Q: The target is a translation initiation inhibitor from Hexamitidae: MPTPTFLVCPDVVKFENVGQIAVVNGMVYLGGSVGIDKSGTLHKTLEEQTRQTFDNIRKCLEYANSGLDCIVSLNIFLSTSLSDSEEARFNELYREVFCTPATRPCRCCVRAQLQEGLLVEVVNVVAAQK

The starting nanobody, numbered sequentially along its chain, is: QVQLQESGGGLVMTGGSLRLSCAVSGRSLDKLAVAWFRQAPGKEREFVSGMLMRFGAMYSADSVKDRFTISRDKTKNTVYLQMNSLKPEDTAVYYCAAVARPVGRKGVDPEEWDYWGQGTQVTVSS

Co-folded model of the target and the binder:
């Protein structure tokens, strides 16, 4: 009976109530990821938060012997405060992260009221281990 | 007006453990960021570990990230630093610090923090 192994990547901010990385049956599951860096800084702009969020995801996945190119699925929460042009900018950045269209992860993207200051949160990242 | 009081310091042998406390008064923890800093003799004050209370986000300096854990007790309005596997180079006065605004890009910089405790001495002997 497989039991998940929980890991903490030392180079990524950790949240008190959130398991950061879980590994079970060759699959990696991440807790929610946001634009707060290792020094505790919440970046101010959507672009900075988006880049930091995916850098955090990449580091967590690599720590678990996975990678951005191994992501099966993810969900995106964009703040209800964002304009249509800001959402378009997020998608431009997203396509930079996942630059090969044929292998982009399964995705759902919605608007949500996020905790104060957060513009983007990427949740339910599931990836295969290499 | 935020006031901070550290306690829990003392003398401990290499490999030992201590738990520092930072009692916060004047404001609820949920409105603050709190961090621990330390200053060894003849050295500058350096960041140890911090927590953004609103998010529960925790971050630590590379030198301590596998050994020190920051935590809190909301009912006591208190922040803790659990220090395990202590080494002589951990000897320092430990300060807690707080700020009631978002911490900027230089959250490890002592100048970004508005409120400070008096400090508690930690001494790790060989």
């Amino acid at each position: 009976m497989p039991t998940p192994t929980f890991l903490v990547c030392p180079d990524v901010v950790k949240f008190e109530n959130v398991g950061q990385i879980a590994v079970v049956n060759g699959m990696v599951y991440l807790g929610g990821s946001v634009g707060i860096d290792k020094s505790g800084t919440l970046h101010k702009t959507l672009e900075e938060q988006t880049r930091q969020t995916f850098d955090n995801i990449r580091k967590c996945l690599e720590y678990a012997n996975s990678g951005l190119d191994c992501i099966v699925s993810l969900n995106i929460f964009l703040s209800t405060s964002l304009s249509d042009s800001e959402e378009a900018r997020f998608n431009e950045l997203y396509r930079e992260v996942f630059c090969t269209p044929a292998t982009r992860p399964c995705r759902c993207c919605v608007r949500a009221q996020l905790q104060e200051g957060l513009l983007v949160e990427v949740v339910n990242v599931v990836a295969a281990q290499k | 007006q935020v006031q901070l009081q550290e306690s829990g310091g003392g003398l401990v042998m290499t490999g030992g453990s201590l738990r520092l406390s930072c009692a916060v008064s004047g404001r609820s923890l949920d409105k603050l960021a709190v961090a621990w800093f330390r200053q060894a003799p003849g050295k500058e004050r350096e960041f140890v570990s911090g927590m953004l209370m609103r998010f529960g986000a925790m971050y630590s300096a590379d030198s301590v990230k596998d050994r020190f854990t920051i935590s809190r007790d909301k009912t006591k309005n208190t922040v803790y630093l659990q220090m395990n596997s202590l080494k002589p180079e951990d000897t320092a006065v430990y300060y807690c610090a707080a700020v009631a605004r978002p911490v900027g890009r230089k959250g490890v910089d002592p100048e970004e923090w508005d409120y400070w405790g008096q400090g508690t001495q930690v001494t790790v002997s060989s």

All structures and effects here come from modelling, so they are plausible but untested predictions.

The first variant combines Phe55→Met and Gly56→Phe in CDR2. Phe55 rests against the target's Ile36, Leu42, Gln115 and Leu118, while Gly56 shares a backbone hydrogen bond with its Glu16. What happens?

A: The pair is predicted to weaken binding, and no reliable pose emerges. Flexible methionine may fill that largely hydrophobic patch less well than a ring, though either substitution could be responsible.

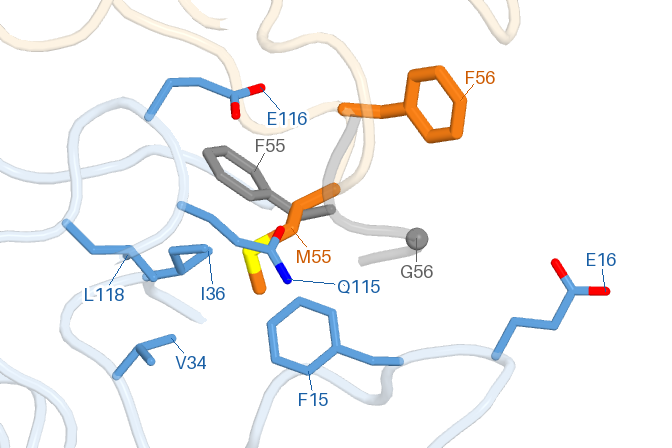
Phe55→Met and Gly56→Phe near the target's Glu16, Ile36 and Leu118, with old side chains gray, new ones orange and target residues blue. In every panel, a dashed line is a polar contact in that particular model; the discussion ignores those that don't recur across predictions.

Q: What about Arg54→Lys with Tyr59→Arg? Arg54 forms a salt bridge with the target's Glu116, and Tyr59 lies against its Ser39 and Gly40.

A: Binding is predicted to weaken, with the placement uncertain. Lysine keeps the charge but offers fewer hydrogen-bonding options, and Arg59 may be repelled by the target's nearby Lys38.

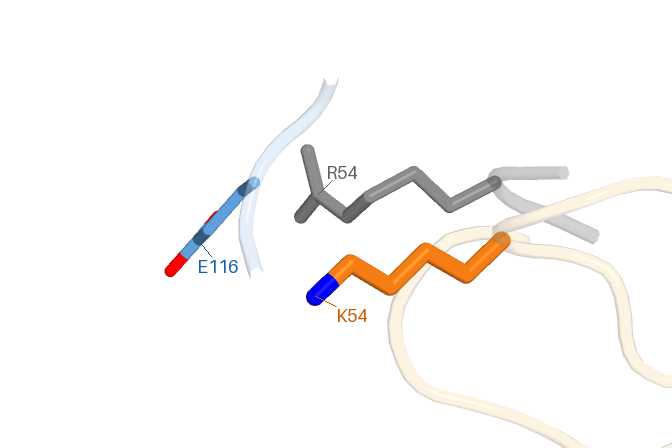
Arg54→Lys beside the target's Glu116.

Q: In CDR3, Val108 has no steady contact with the target. What does Val108→Asp do?

A: It is predicted to strengthen binding greatly, and this variant becomes the current lead. Asp108 forms a backbone hydrogen bond with the target's Ser39. The binder's Phe55 also reaches Phe15, and its Val103 meets Lys44, although Lys65 loses a salt bridge to the target's Asp11. Since the new hydrogen bond uses the backbone, aspartate probably helps by favoring a suitable loop shape.

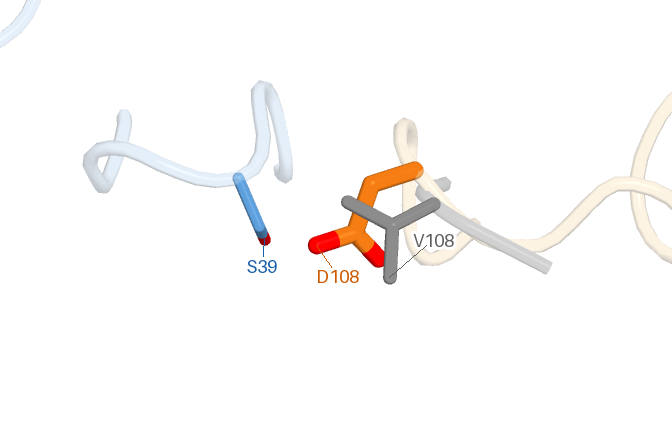
Val108→Asp beside the target's Ser39.

Q: Next come Gly104→Ser and Lys106→Asn. In the current lead, Gly104 bonds backbone to backbone with the target's Leu42, and Lys106 only grazes Ser39 and Thr41.

A: Together they are predicted to weaken binding sharply, leaving no dependable pose. Glycine may permit a bend that serine resists, but the loss of Lys106 could also matter.

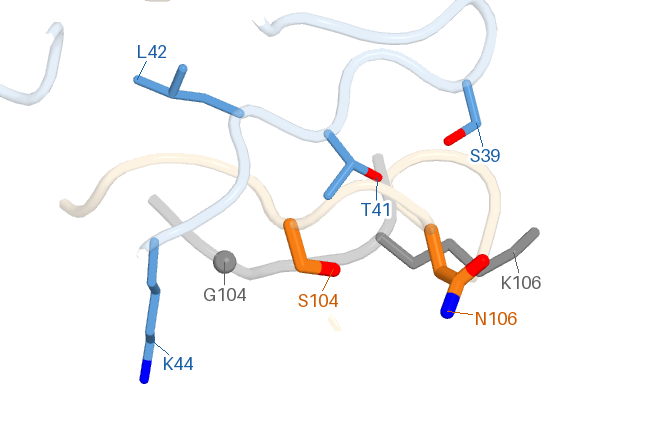
Gly104→Ser and Lys106→Asn overlaid on the earlier pose, near the target's Ser39, Thr41, Leu42 and Lys44.

Q: And Gly56→Tyr with Lys106→Tyr? These replace the backbone partner of the target's Glu16 and that lightly touching lysine.

A: The prediction is much weaker binding, without a settled placement. Two large rings may be hard to accommodate, but their effects cannot be separated.

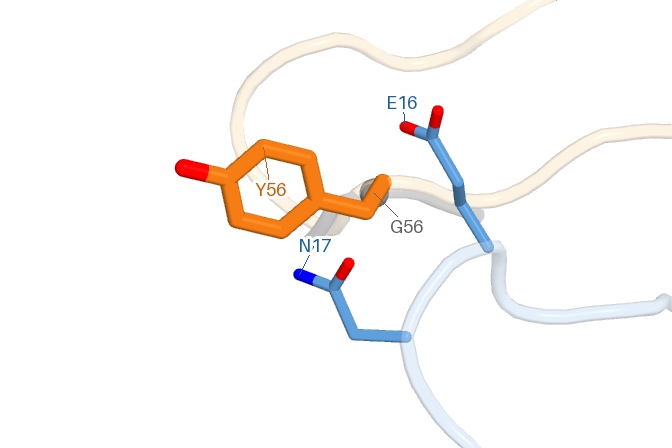
Gly56→Tyr near the target's Glu16 and Asn17.

Q: Gly107 and Asp108 both make backbone hydrogen bonds to the target's Ser39. How do Gly107→Ser and Asp108→Ile fare?

A: They are predicted to weaken binding severely, and the complex is no longer modelled with confidence. Isoleucine is branched and hydrophobic like the original valine, so it plausibly undoes aspartate's benefit. Serine may further restrict the turn.

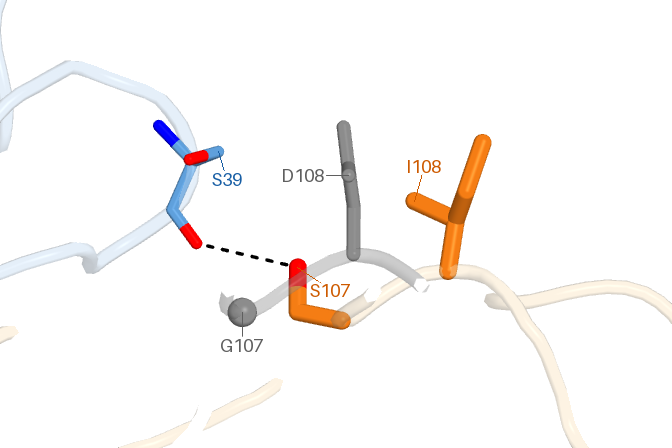
Gly107→Ser and Asp108→Ile beside the target's Ser39.

Q: What of Met58→Asp with Lys106→Tyr? Met58 bonds to the backbone of the target's Lys14 and lies against Lys14 and Glu16, while Lys106 brushes Ser39 and Thr41.

A: Predicted binding weakens greatly, with no trustworthy pose. Aspartate shortens the packing side chain and brings negative charge near Glu16, a likely cost, although Tyr106 may contribute.

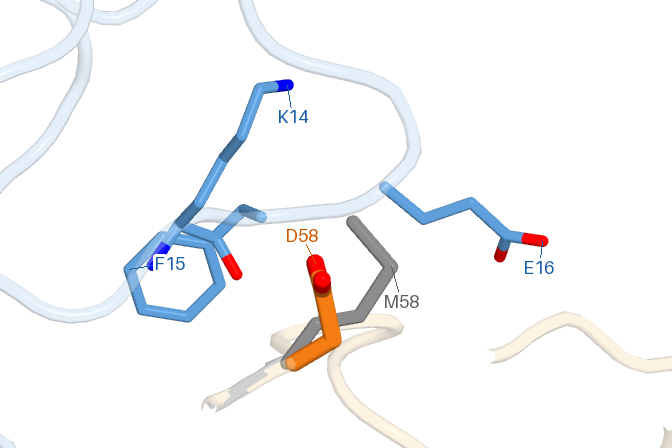
Met58→Asp overlaid on the earlier pose, beside the target's Lys14, Phe15 and Glu16.

Q: Leu52 touches the target's Ile36, and Gly104 holds the backbone of its Leu42. What follows from Leu52→Trp and Gly104→Asp?

A: This variant is predicted to weaken binding substantially. Trp52 sits against Leu42 instead, and Asp104 forms a salt bridge with the target's Lys44. However, the backbone bonds from binder positions 104 and 107 disappear, as does Val103's contact with Lys44. The salt bridge apparently cannot make up for a disturbed CDR3.

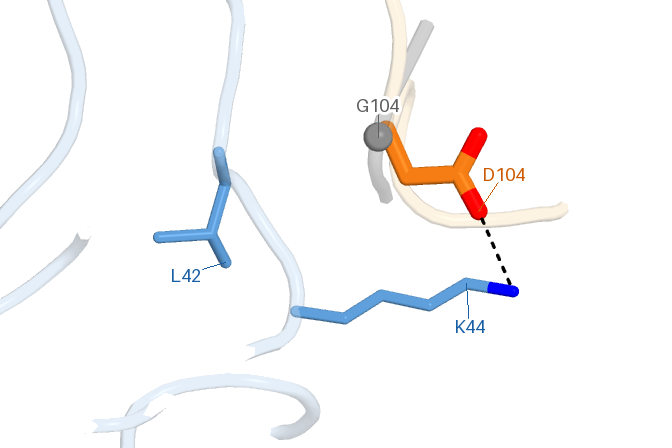
Gly104→Asp near the target's Leu42 and Lys44.

Q: How about Phe55→Gln with Lys106→Thr? Phe55 nestles among the target's Phe15, Ile36, Leu42, Gln115 and Leu118, and Lys106 skims Ser39 and Thr41.

A: Binding is expected to weaken markedly, and the model finds no convincing arrangement. Polar glutamine seems a poor match for that oily patch. Still, every variant that replaces Lys106 fares badly, so its role remains open.

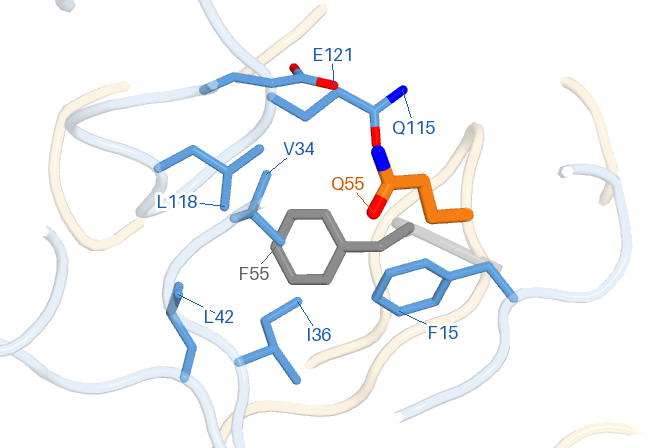
Phe55→Gln among the target's Phe15, Ile36, Leu42, Gln115 and Leu118.

Q: Neither Ala100 nor Arg101 in CDR3 steadily touches the target. What do Ala100→Val and Arg101→Phe do?

A: They are predicted to strengthen binding, and both join Asp108 in the current lead. Val100 stays clear of the target, and Phe101 just brushes its Glu116. Elsewhere, the binder's Tyr59 meets Lys38 and its Lys65 regains the salt bridge to Asp11, though Asp62 also nears that negative charge. Direct contacts explain little, so the pair may act through loop shape.

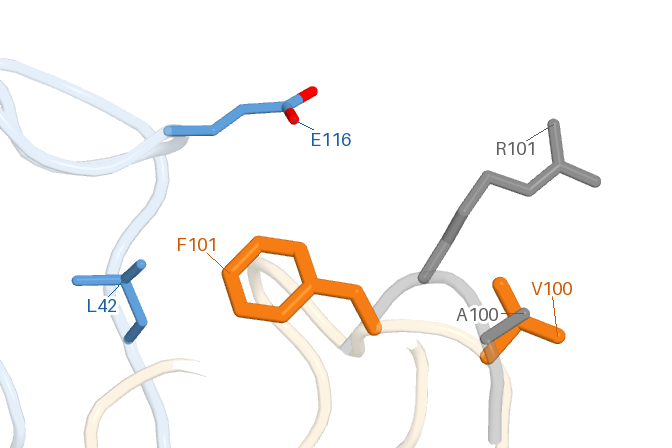
Ala100→Val and Arg101→Phe near the target's Leu42 and Glu116.

Q: What about Gly56→His alone, at the backbone bond to the target's Glu16?

A: It is predicted to leave binding essentially unchanged, so the current lead keeps glycine. His56 preserves the backbone bond and adds another hydrogen bond to Glu16, while the binder's Phe55 loses contact with Phe15. Gains and losses may cancel. Glycine thus appears dispensable here.

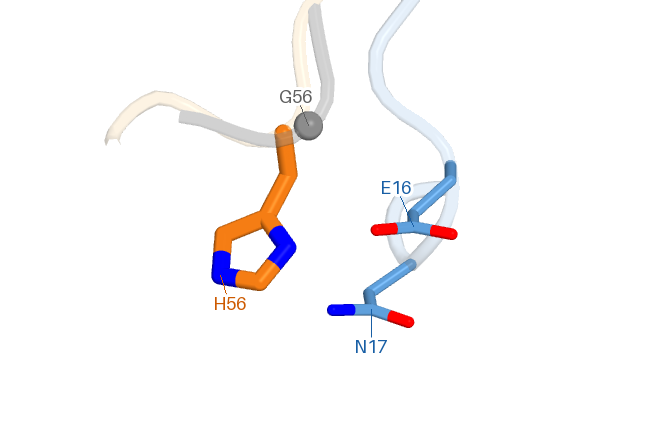
Gly56→His beside the target's Glu16 and Asn17.

Q: Then Met58→Phe and Gly107→Thr? Met58 lies along the target's Lys14 and Glu16, and Gly107 pairs with the backbone of its Ser39.

A: Weaker binding is predicted. Phe58 keeps methionine's contacts and adds the target's Phe15, while Thr107 bonds to Ser39 through its side chain instead of its backbone. The binder's Tyr59 and Lys65 lose their packing against Lys38 and Pro10, respectively. The extra bulk may shift the fit.

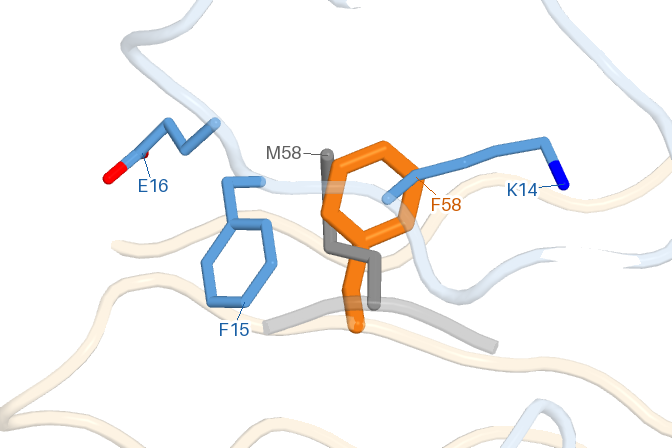
Met58→Phe beside the target's Lys14, Phe15 and Glu16.

Q: What happens with Leu52→Arg and Gly56→Phe, where leucine touches the target's Ile36 and glycine bonds to its Glu16?

A: The combination is predicted to weaken binding considerably. Phe56 retains the backbone bond, and Arg52 trades Ile36 for a hydrogen bond to the target's Gly40 backbone. The binder's Met51 leaves Glu16, and Asp108 loses its bond to Ser39. A long, charged side chain at 52 may disturb CDR3, though Phe56 could share the blame.

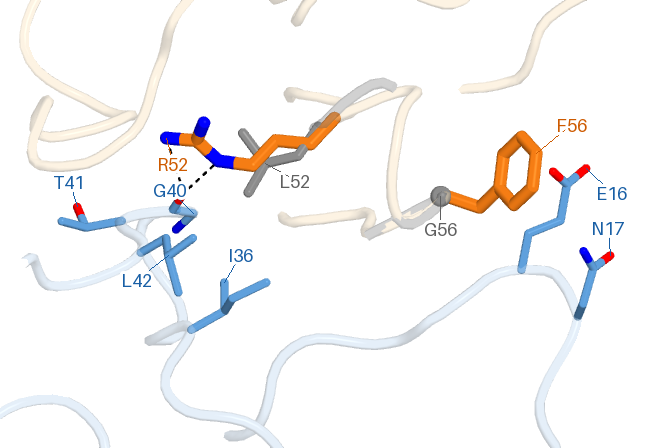
Leu52→Arg and Gly56→Phe near the target's Glu16, Ile36 and Gly40.

Q: And Gly56→Ile with Tyr59→Ile? Gly56 pairs with the target's Glu16, and Tyr59 covers its Lys38, Ser39 and Gly40.

A: Binding is predicted to weaken steeply, and the pose becomes unclear. Isoleucine lacks tyrosine's reach and flat face, and its branching may suit position 56 less well than histidine does.

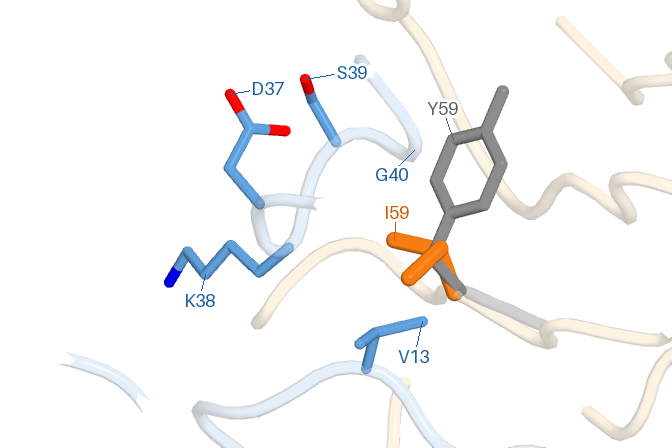
Tyr59→Ile near the target's Lys38, Ser39 and Gly40.

Q: Pro102 and Trp113 in CDR3 make no lasting contact with the target. What about Pro102→Val and Trp113→Tyr?

A: These substitutions are predicted to strengthen binding, and both enter the current lead. Neither new residue steadily touches the target. However, the binder's Arg54 gains hydrogen bonds with Gln115 and the Glu116 backbone, and its Val103 settles against Leu42. The effect looks indirect, perhaps a repositioning of CDR3.

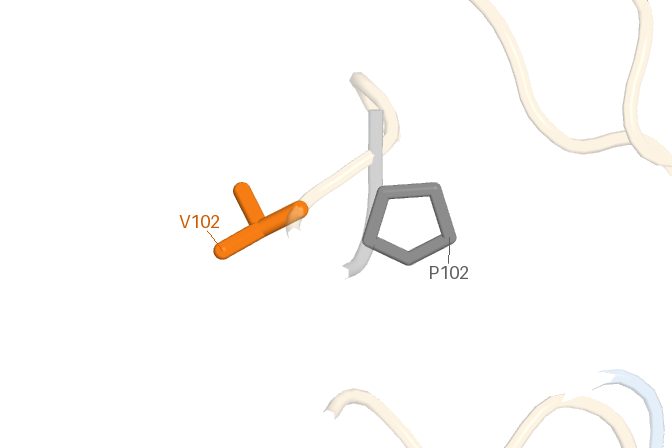
Pro102→Val, with no target residue close enough to draw.

Q: Which design is best overall?

A: That last variant, which carries Ala100→Val, Arg101→Phe, Pro102→Val, Val108→Asp and Trp113→Tyr. It has a confidently modelled interface and is predicted to bind far more strongly than the start: QVQLQESGGGLVMTGGSLRLSCAVSGRSLDKLAVAWFRQAPGKEREFVSGMLMRFGAMYSADSVKDRFTISRDKTKNTVYLQMNSLKPEDTAVYYCAAVVFVVGRKGDDPEEYDYWGQGTQVTVSS

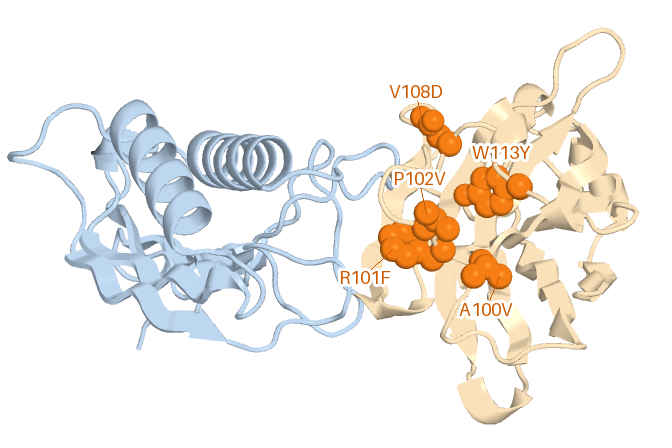
The final complex, with the target pale blue, the binder pale orange and the substituted side chains as orange spheres.

Q: What does this target want from a binder?

A: The predictions favor a hydrophobic center flanked by backbone hydrogen bonds. In CDR2, Phe55 supplies a ring for the target's Phe15, Ile36, Leu42 and Leu118, with Leu52 alongside. Binder positions 56 and 58 pair with the Glu16 and Lys14 backbones. Glycine or histidine suits 56, methionine suits 58, and Tyr59 covers the target's Lys38 to Gly40. The binder's Arg54, Asp62, Lys65 and Arg72 offer opposite charges to Glu116, Lys38, Asp11 and Glu16, respectively.

In CDR3, the predictions favor glycines at 104 and 107 and aspartate at 108, whose backbones hold the target's Leu42 and Ser39, plus hydrophobic Phe101 and Val103 against Leu42. The gains all come from CDR3 positions that initially lack steady target contact.

They disfavor replacing Phe55 or Tyr59, enlarging Leu52 or the glycines at 104 and 107, and trading backbone bonds for side-chain contacts. Keeping Lys106 also looks prudent. These cautions rest on paired substitutions, so each is tentative for any single position.